# Designing a minibinder against a cupin domain-containing protein

The target is a cupin domain-containing protein from Rhodocyclales.

Target sequence: MALMPTSPALDASRIHWRTLGDFEGFTYTVLAVDAARGTTDFCIRYDPDARIFLHRHRADTFTVVMAGEHRIYTPEGALEDARPSGAVAFTPADAHPHSEGGGAAGAVVFYSTRGGPGGLLFDVMDAAQNVVGAFTVDDIAGLFAAQGGVAGA

Starting binder: NANRREFDAIMDEIWRLLDELRAADFRSPRLLRRLRRTVRRLMRLFARLFGFPFDENANEGFFVFYPDR

Folding the sequences together gives this model.
Amino acid sequence: MALMPTSPALDASRIHWRTLGDFEGFTYTVLAVDAARGTTDFCIRYDPDARIFLHRHRADTFTVVMAGEHRIYTPEGALEDARPSGAVAFTPADAHPHSEGGGAAGAVVFYSTRGGPGGLLFDVMDAAQNVVGAFTVDDIAGLFAAQGGVAGA
Amino acid sequence: NANRREFDAIMDEIWRLLDELRAADFRSPRLLRRLRRTVRRLMRLFARLFGFPFDENANEGFFVFYPDR
Repeated sequence: MALMPTSPALDASRIHWRTLGDFEGFTYTVLAVDAARGTTDFCIRYDPDARIFLHRHRADTFTVVMAGEHRIYTPEGALEDARPSGAVAFTPADAHPHSEGGGAAGAVVFYSTRGGPGGLLFDVMDAAQNVVGAFTVDDIAGLFAAQGGVAGA
Repeated sequence: NANRREFDAIMDEIWRLLDELRAADFRSPRLLRRLRRTVRRLMRLFARLFGFPFDENANEGFFVFYPDR
């Protein structure tokens, strides 16, 4: 019988860190896209001292620092917080913009998102806080499919 | 597979707890303890999947919840 689970098996042999387009300073892996719960689940691995673009979450976002140190920066570039492995955060939709990155040994951070208008997960912003791009549930689902995954019902 | 089922169950519980915590204005020590236990299950799973070290005895020193302000 060819009835299949909606997502591929989750095991160590299926976890591969991938680059996202031309972005530097991090790699990612998607773990799930669950349509019934309305969530996306992915991990980001930050290079040592890396900092990514300024962004604002448009969906509720739950994070767990899996390894290293997760650094949070204000839009002006000041270090706002440094979160060790095991730290847990919840960022409600439409919280103030920030950037983030890894500490001296980098970081691996797990993210689970839920909600967002039209599937919008976060806005990508320039230094003047103008929205210059966005990431959506469809974007994450596309990345997951490229890994061999299938969105859950 | 068993890991996929465990991950899905953990995430269902996490989001249920987050909904309950938000309704309690993140001021419920009992709900925070349950979230900590559930996150520890997740980190144990991730230790197996990613090869990260996980110290079963370090729970009181490293679980810090950061509600957004």

All structures and binding outcomes here are computed predictions, not laboratory measurements.

## Trial 1: F62Y

Q: Is predicted binding lower or higher after F62Y is made in the starting binder?

A: Higher, so this design becomes the reference, the best so far and the basis for further changes. In a binder loop, Phe62 only grazes target Gly86. Tyr62 hydrogen-bonds to target Asp81, lies against Arg83, Pro84 and Ala87, and pairs its backbone with Val88. The added hydroxyl probably helps anchor the loop. Elsewhere, binder Arg36 gains a hydrogen bond to the target backbone, and binder Phe54 settles onto target Met66 and Ala67.

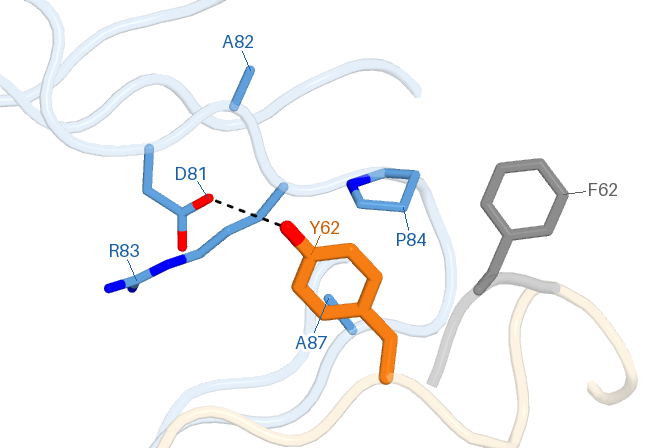
F62Y near target Asp81, Arg83 and Pro84, with the old binder overlaid on the new pose, the old side chain gray, the new one orange and target residues blue. In every panel, a dashed line is a polar contact in that particular model; the text follows the consensus of the predictions, so the two can differ.

## Trial 2: F65I

Q: Does F65I compromise predicted binding relative to the reference?

A: Yes, severely, and it is discarded. On the binder's strand, Phe65 rests against target Phe90, which isoleucine scarcely reaches. A shorter, branched side chain apparently cannot replace the broad contact between aromatic rings.

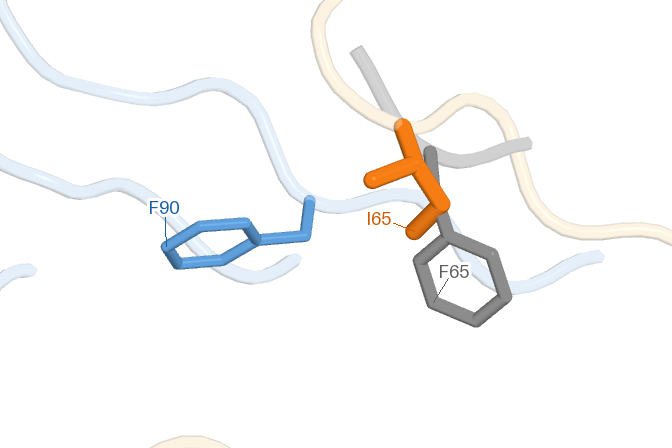
F65I beside target Phe90.

## Trial 3: R4K/F63I

Q: What happens to predicted affinity with R4K/F63I?

A: It holds about steady, and the reference stays. In the binder's first helix, Arg4 hydrogen-bonds to the backbone of target Pro8 and Leu31, whereas lysine keeps only the contact with Leu10. On the binder's strand, Ile63 meets target Val88 as phenylalanine does. The lost bonds may matter little, or a new salt bridge from binder Asp8 to target Arg37 may offset them.

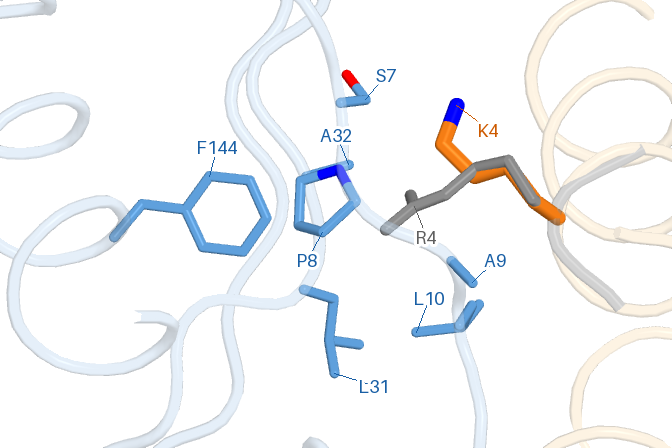
R4K near target Pro8, Leu10 and Leu31.

## Trial 4: M43Q

Q: Does M43Q leave modelled binding lower or higher?

A: Lower, so methionine stays. From the binder's second helix, Met43 touches target Val64 and Met66, and glutamine loses the Val64 contact. Its polar amide is probably a poor match for this hydrophobic patch.

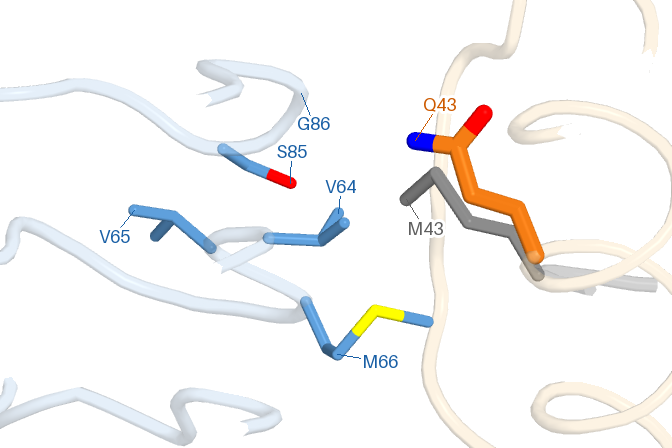
M43Q beside target Val64 and Met66.

## Trial 5: F50L/A58D

Q: Is F50L/A58D expected to compromise binding?

A: Yes, and the pair is dropped. Phe50, in the binder's second helix, spans target Ile15, Trp17, Thr29 and Cys43, while the smaller leucine reaches only Ile15 and Trp17. In the binder's loop, Ala58 sits against target Ser85, which aspartate merely brushes. Either loss of packing could be responsible.

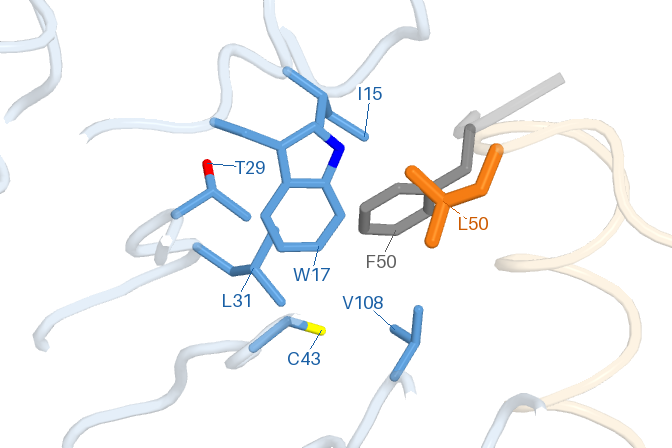
F50L among target Ile15, Trp17, Thr29 and Cys43.

## Trial 6: F54N/D68G

Q: How does predicted affinity respond to F54N/D68G?

A: It falls, and neither change is kept. Binder loop residue Phe54 covers target Met66, Ala67 and Val108, and binder Asp68, near the chain's end, skims target Pro92. Neither replacement makes a lasting contact. Uncovering the hydrophobic patch seems the likelier cause, although glycine could also loosen the tail.

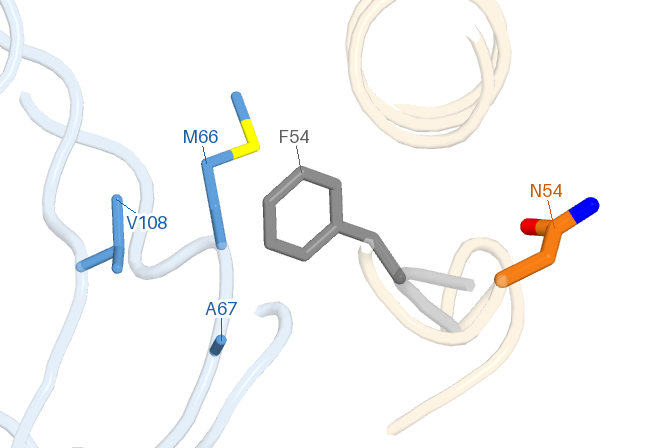
F54N near target Met66, Ala67 and Val108.

## Trial 7: Y66E

Q: Is computed binding lower or higher after Y66E?

A: Neither; it is essentially the same, so the reference stands. Just past the binder's strand, Tyr66 hydrogen-bonds to target Glu80 and Arg83 and leans on Thr91 and Pro92. Glutamate gives up Glu80 and Pro92 but forms a salt bridge with Arg83 and a hydrogen bond to Thr91. Backbone pairing with target Phe90 survives, and the trade appears even.

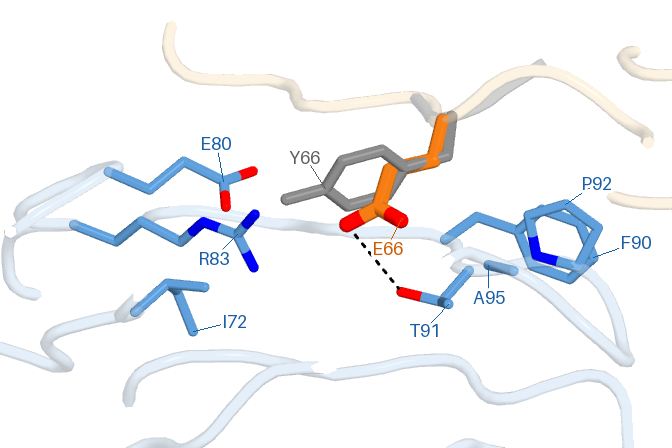
Y66E near target Glu80, Arg83, Thr91 and Pro92.

## Trial 8: R36A/Y62F

Q: Does R36A/Y62F weaken predicted binding compared with the reference?

A: Yes, greatly, and it is rejected. In the binder's second helix, alanine cannot make Arg36's hydrogen bond to the backbone of target Gly86. Returning binder Tyr62 to phenylalanine loses its bonds to target Asp81 and Val88. Trial 1 suggests that this reversal accounts for some of the drop, but R36A is not tested alone.

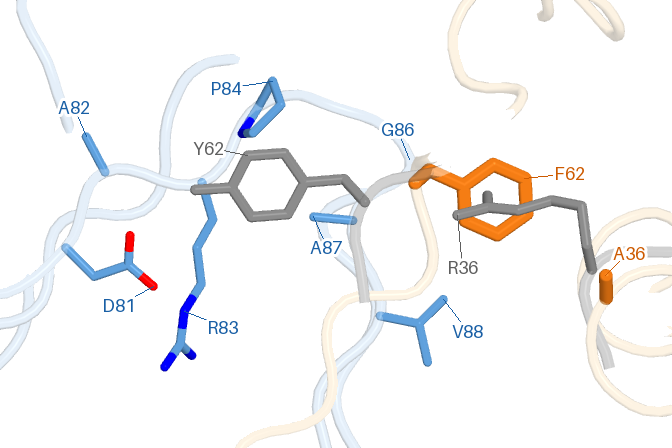
R36A/Y62F near target Asp81, Arg83, Gly86 and Val88.

## Trial 9: D68E

Q: What does D68E do to predicted affinity?

A: It stays about level, and the change is not adopted. In the binder's tail, the longer glutamate rests on target Pro92, which aspartate hardly touches. This extra contact seems to add little.

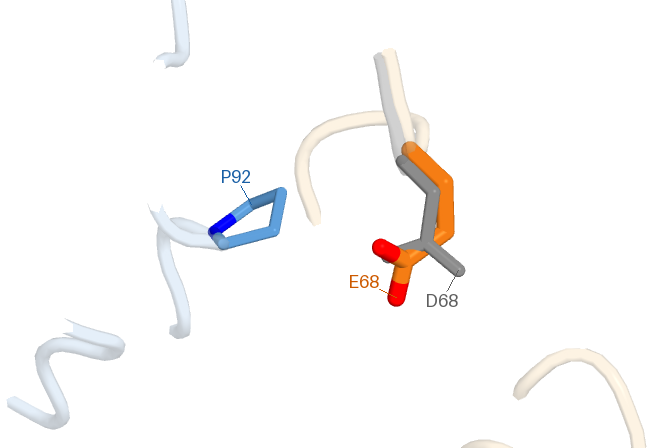
D68E beside target Pro92.

## Trial 10: Y62D

Q: Is binding predicted to be lower or higher with Y62D?

A: Lower, so the binder keeps Tyr62. Aspartate loses the bonds to target Asp81 and Val88, along with the ring's packing against Arg83 and Pro84. Since phenylalanine also fares worse, this loop position seems to need both the ring and its hydroxyl.

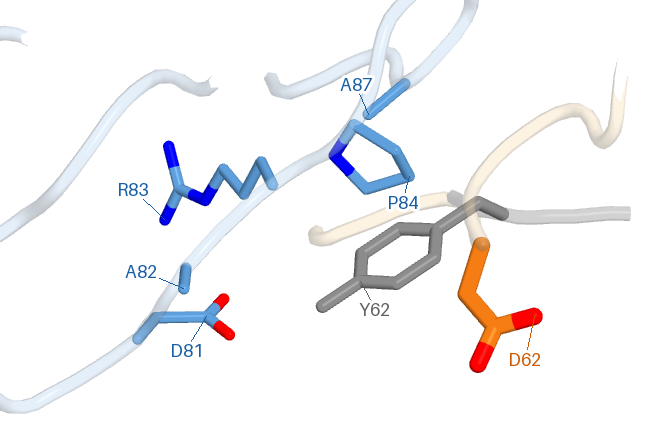
Y62D near target Asp81, Arg83, Pro84 and Ala87.

## Trial 11: R36E

Q: Does R36E compromise modelled binding?

A: Yes, and arginine is retained. Binder Arg36 hydrogen-bonds to the backbone of target Gly86, while glutamate finds no stable partner, probably because it cannot donate a hydrogen bond to a carbonyl. Binder Phe54 and Ala58 also lose contacts, which suggests that the loop shifts.

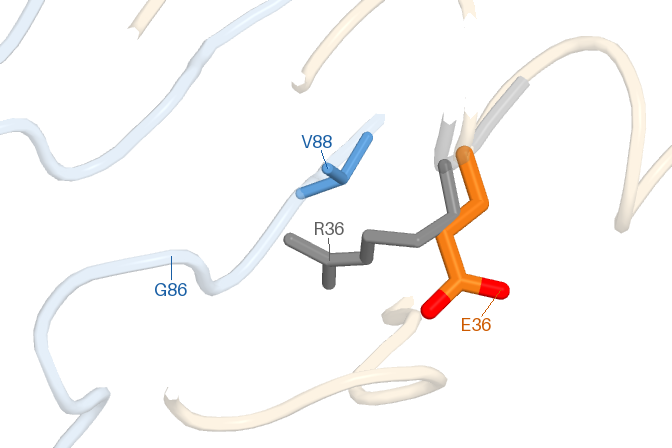
R36E near target Gly86 and Val88.

## Trial 12: A58R/N59D

Q: How does A58R/N59D affect predicted affinity?

A: It falls, and the pair is set aside. In the binder's loop, Arg58 replaces alanine's packing against target Ser85 with a hydrogen bond. Binder Asn59 touches target Pro84 and bonds to the Ser85 backbone, and aspartate does neither. That loss may outweigh the new bond, though the changes are not tested separately.

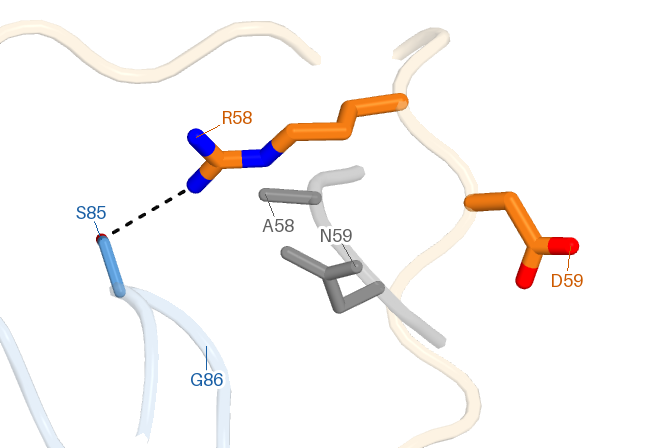
A58R/N59D near target Ser85 and Gly86, with the old binder overlaid on the new pose.

## Trial 13: R69Q

Q: After R69Q, is predicted binding lower or higher?

A: Neither to any clear degree, so the reference remains. The binder's terminal Arg69 contacts target Asp94 and Ala95 and bonds to the Asp94 backbone, but it also lies near the target's positively charged Arg56. Glutamine only grazes Asp94. Relief of repulsion may balance the lost contacts.

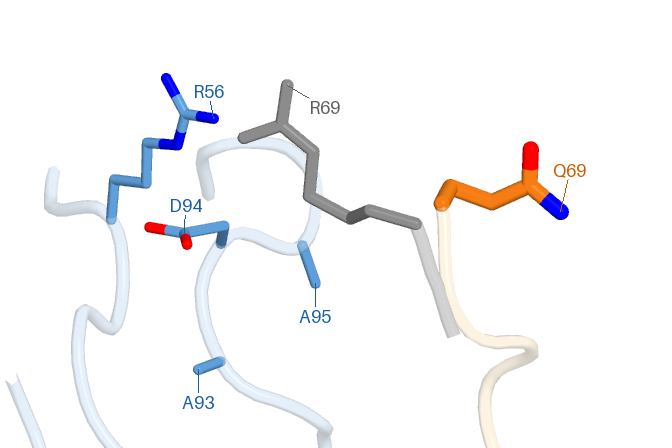
R69Q near target Arg56, Asp94 and Ala95.

## Trial 14: N1S/Y66E

Q: Does N1S/Y66E compromise predicted binding relative to the reference?

A: No, it is an improvement and becomes the new reference. At the binder's N-terminus, Ser1 keeps asparagine's contact with target Ala9 but loses its hydrogen bond to the Leu10 backbone. Binder Glu66 again trades tyrosine's side-chain hydrogen bonds for a salt bridge with target Arg83. Y66E alone is neutral in trial 7, so N1S appears to contribute, by itself or in combination. The contacts do not explain how.

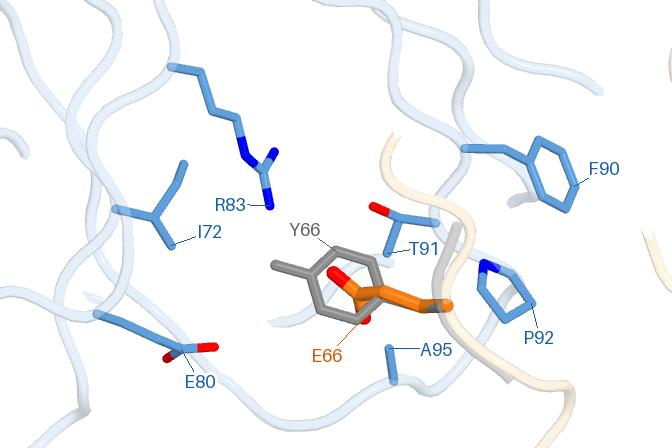
Y66E near target Arg83, Phe90 and Thr91.

## Trial 15: L18V

Q: What becomes of predicted affinity with L18V?

A: It holds roughly steady, and leucine stays. At position 18 in the binder's first helix, both side chains meet target Phe62 and Phe90. The smaller hydrophobic residue seems sufficient here.

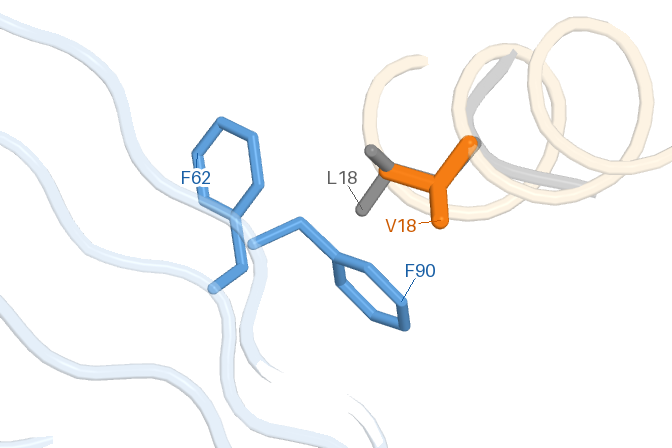
L18V beside target Phe62 and Phe90.

## Trial 16: N59T/V64Y

Q: Is modelled binding lower or higher after N59T/V64Y?

A: Lower, and neither change is carried forward. Binder Thr59 loses asparagine's hold on target Pro84 and Ser85. On the binder's strand, Tyr64 preserves valine's backbone pairing and adds contacts with target Asp81 and Ala87, yet binder Phe54 and Ala58 lose packing. Both trials that replace Asn59 fare worse, hinting that it matters, but neither isolates it, and the bulky tyrosine could also disturb the loop.

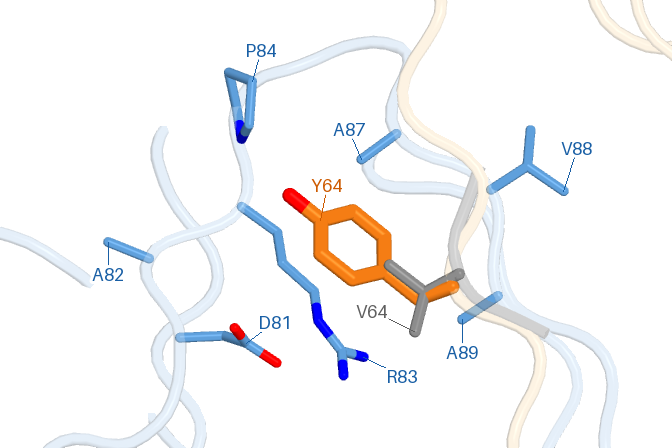
V64Y near target Asp81, Arg83, Ala87 and Ala89.

## The best design

The design from trial 14 is the best overall. It carries N1S/F62Y/Y66E and is predicted to bind far better than the starting binder, with a confidently modelled interface.

Final sequence: SANRREFDAIMDEIWRLLDELRAADFRSPRLLRRLRRTVRRLMRLFARLFGFPFDENANEGYFVFEPDR

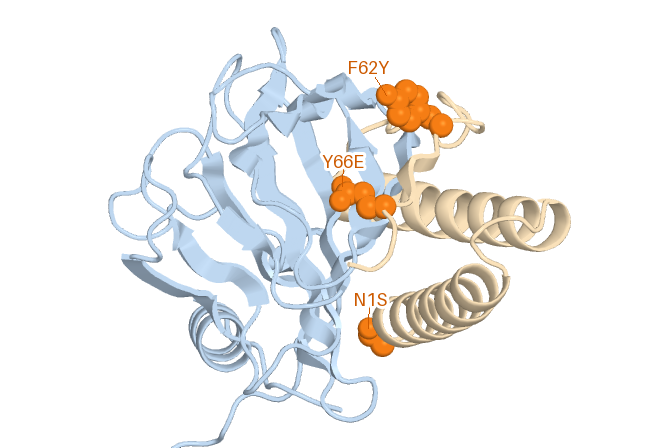
The final complex, with the target pale blue, the binder pale orange and the side chains changed by N1S/F62Y/Y66E as orange spheres.

## What this target wants from a binder

The predictions favor hydrophobic cover over the target's strands. Binder Phe7, Trp15 and Phe46 supply much of it, flanked by salt bridges from binder Asp12, Asp19 and Arg22 to target Arg37, Arg114 and Asp60, respectively, although no trial tests these positions. Methionine is preferred to polar glutamine at binder position 43, and paired changes suggest keeping large aromatic rings at 50 and 54.

They also favor a binder strand that pairs with target Val88 and Phe90, supported by tyrosine at binder position 62 and phenylalanine at 65. Side chains that can donate hydrogen bonds to the target backbone suit the neighboring site, namely binder Arg36 and, less certainly, Asn59. Ser1 and Glu66 are favored together, while binder positions 4, 18, 63, 68 and 69 tolerate the replacements tried.

The predictions argue against removing the ring at binder position 65, removing the ring or hydroxyl at 62, placing an acid at 36, or putting polar side chains on the hydrophobic patch around target Met66.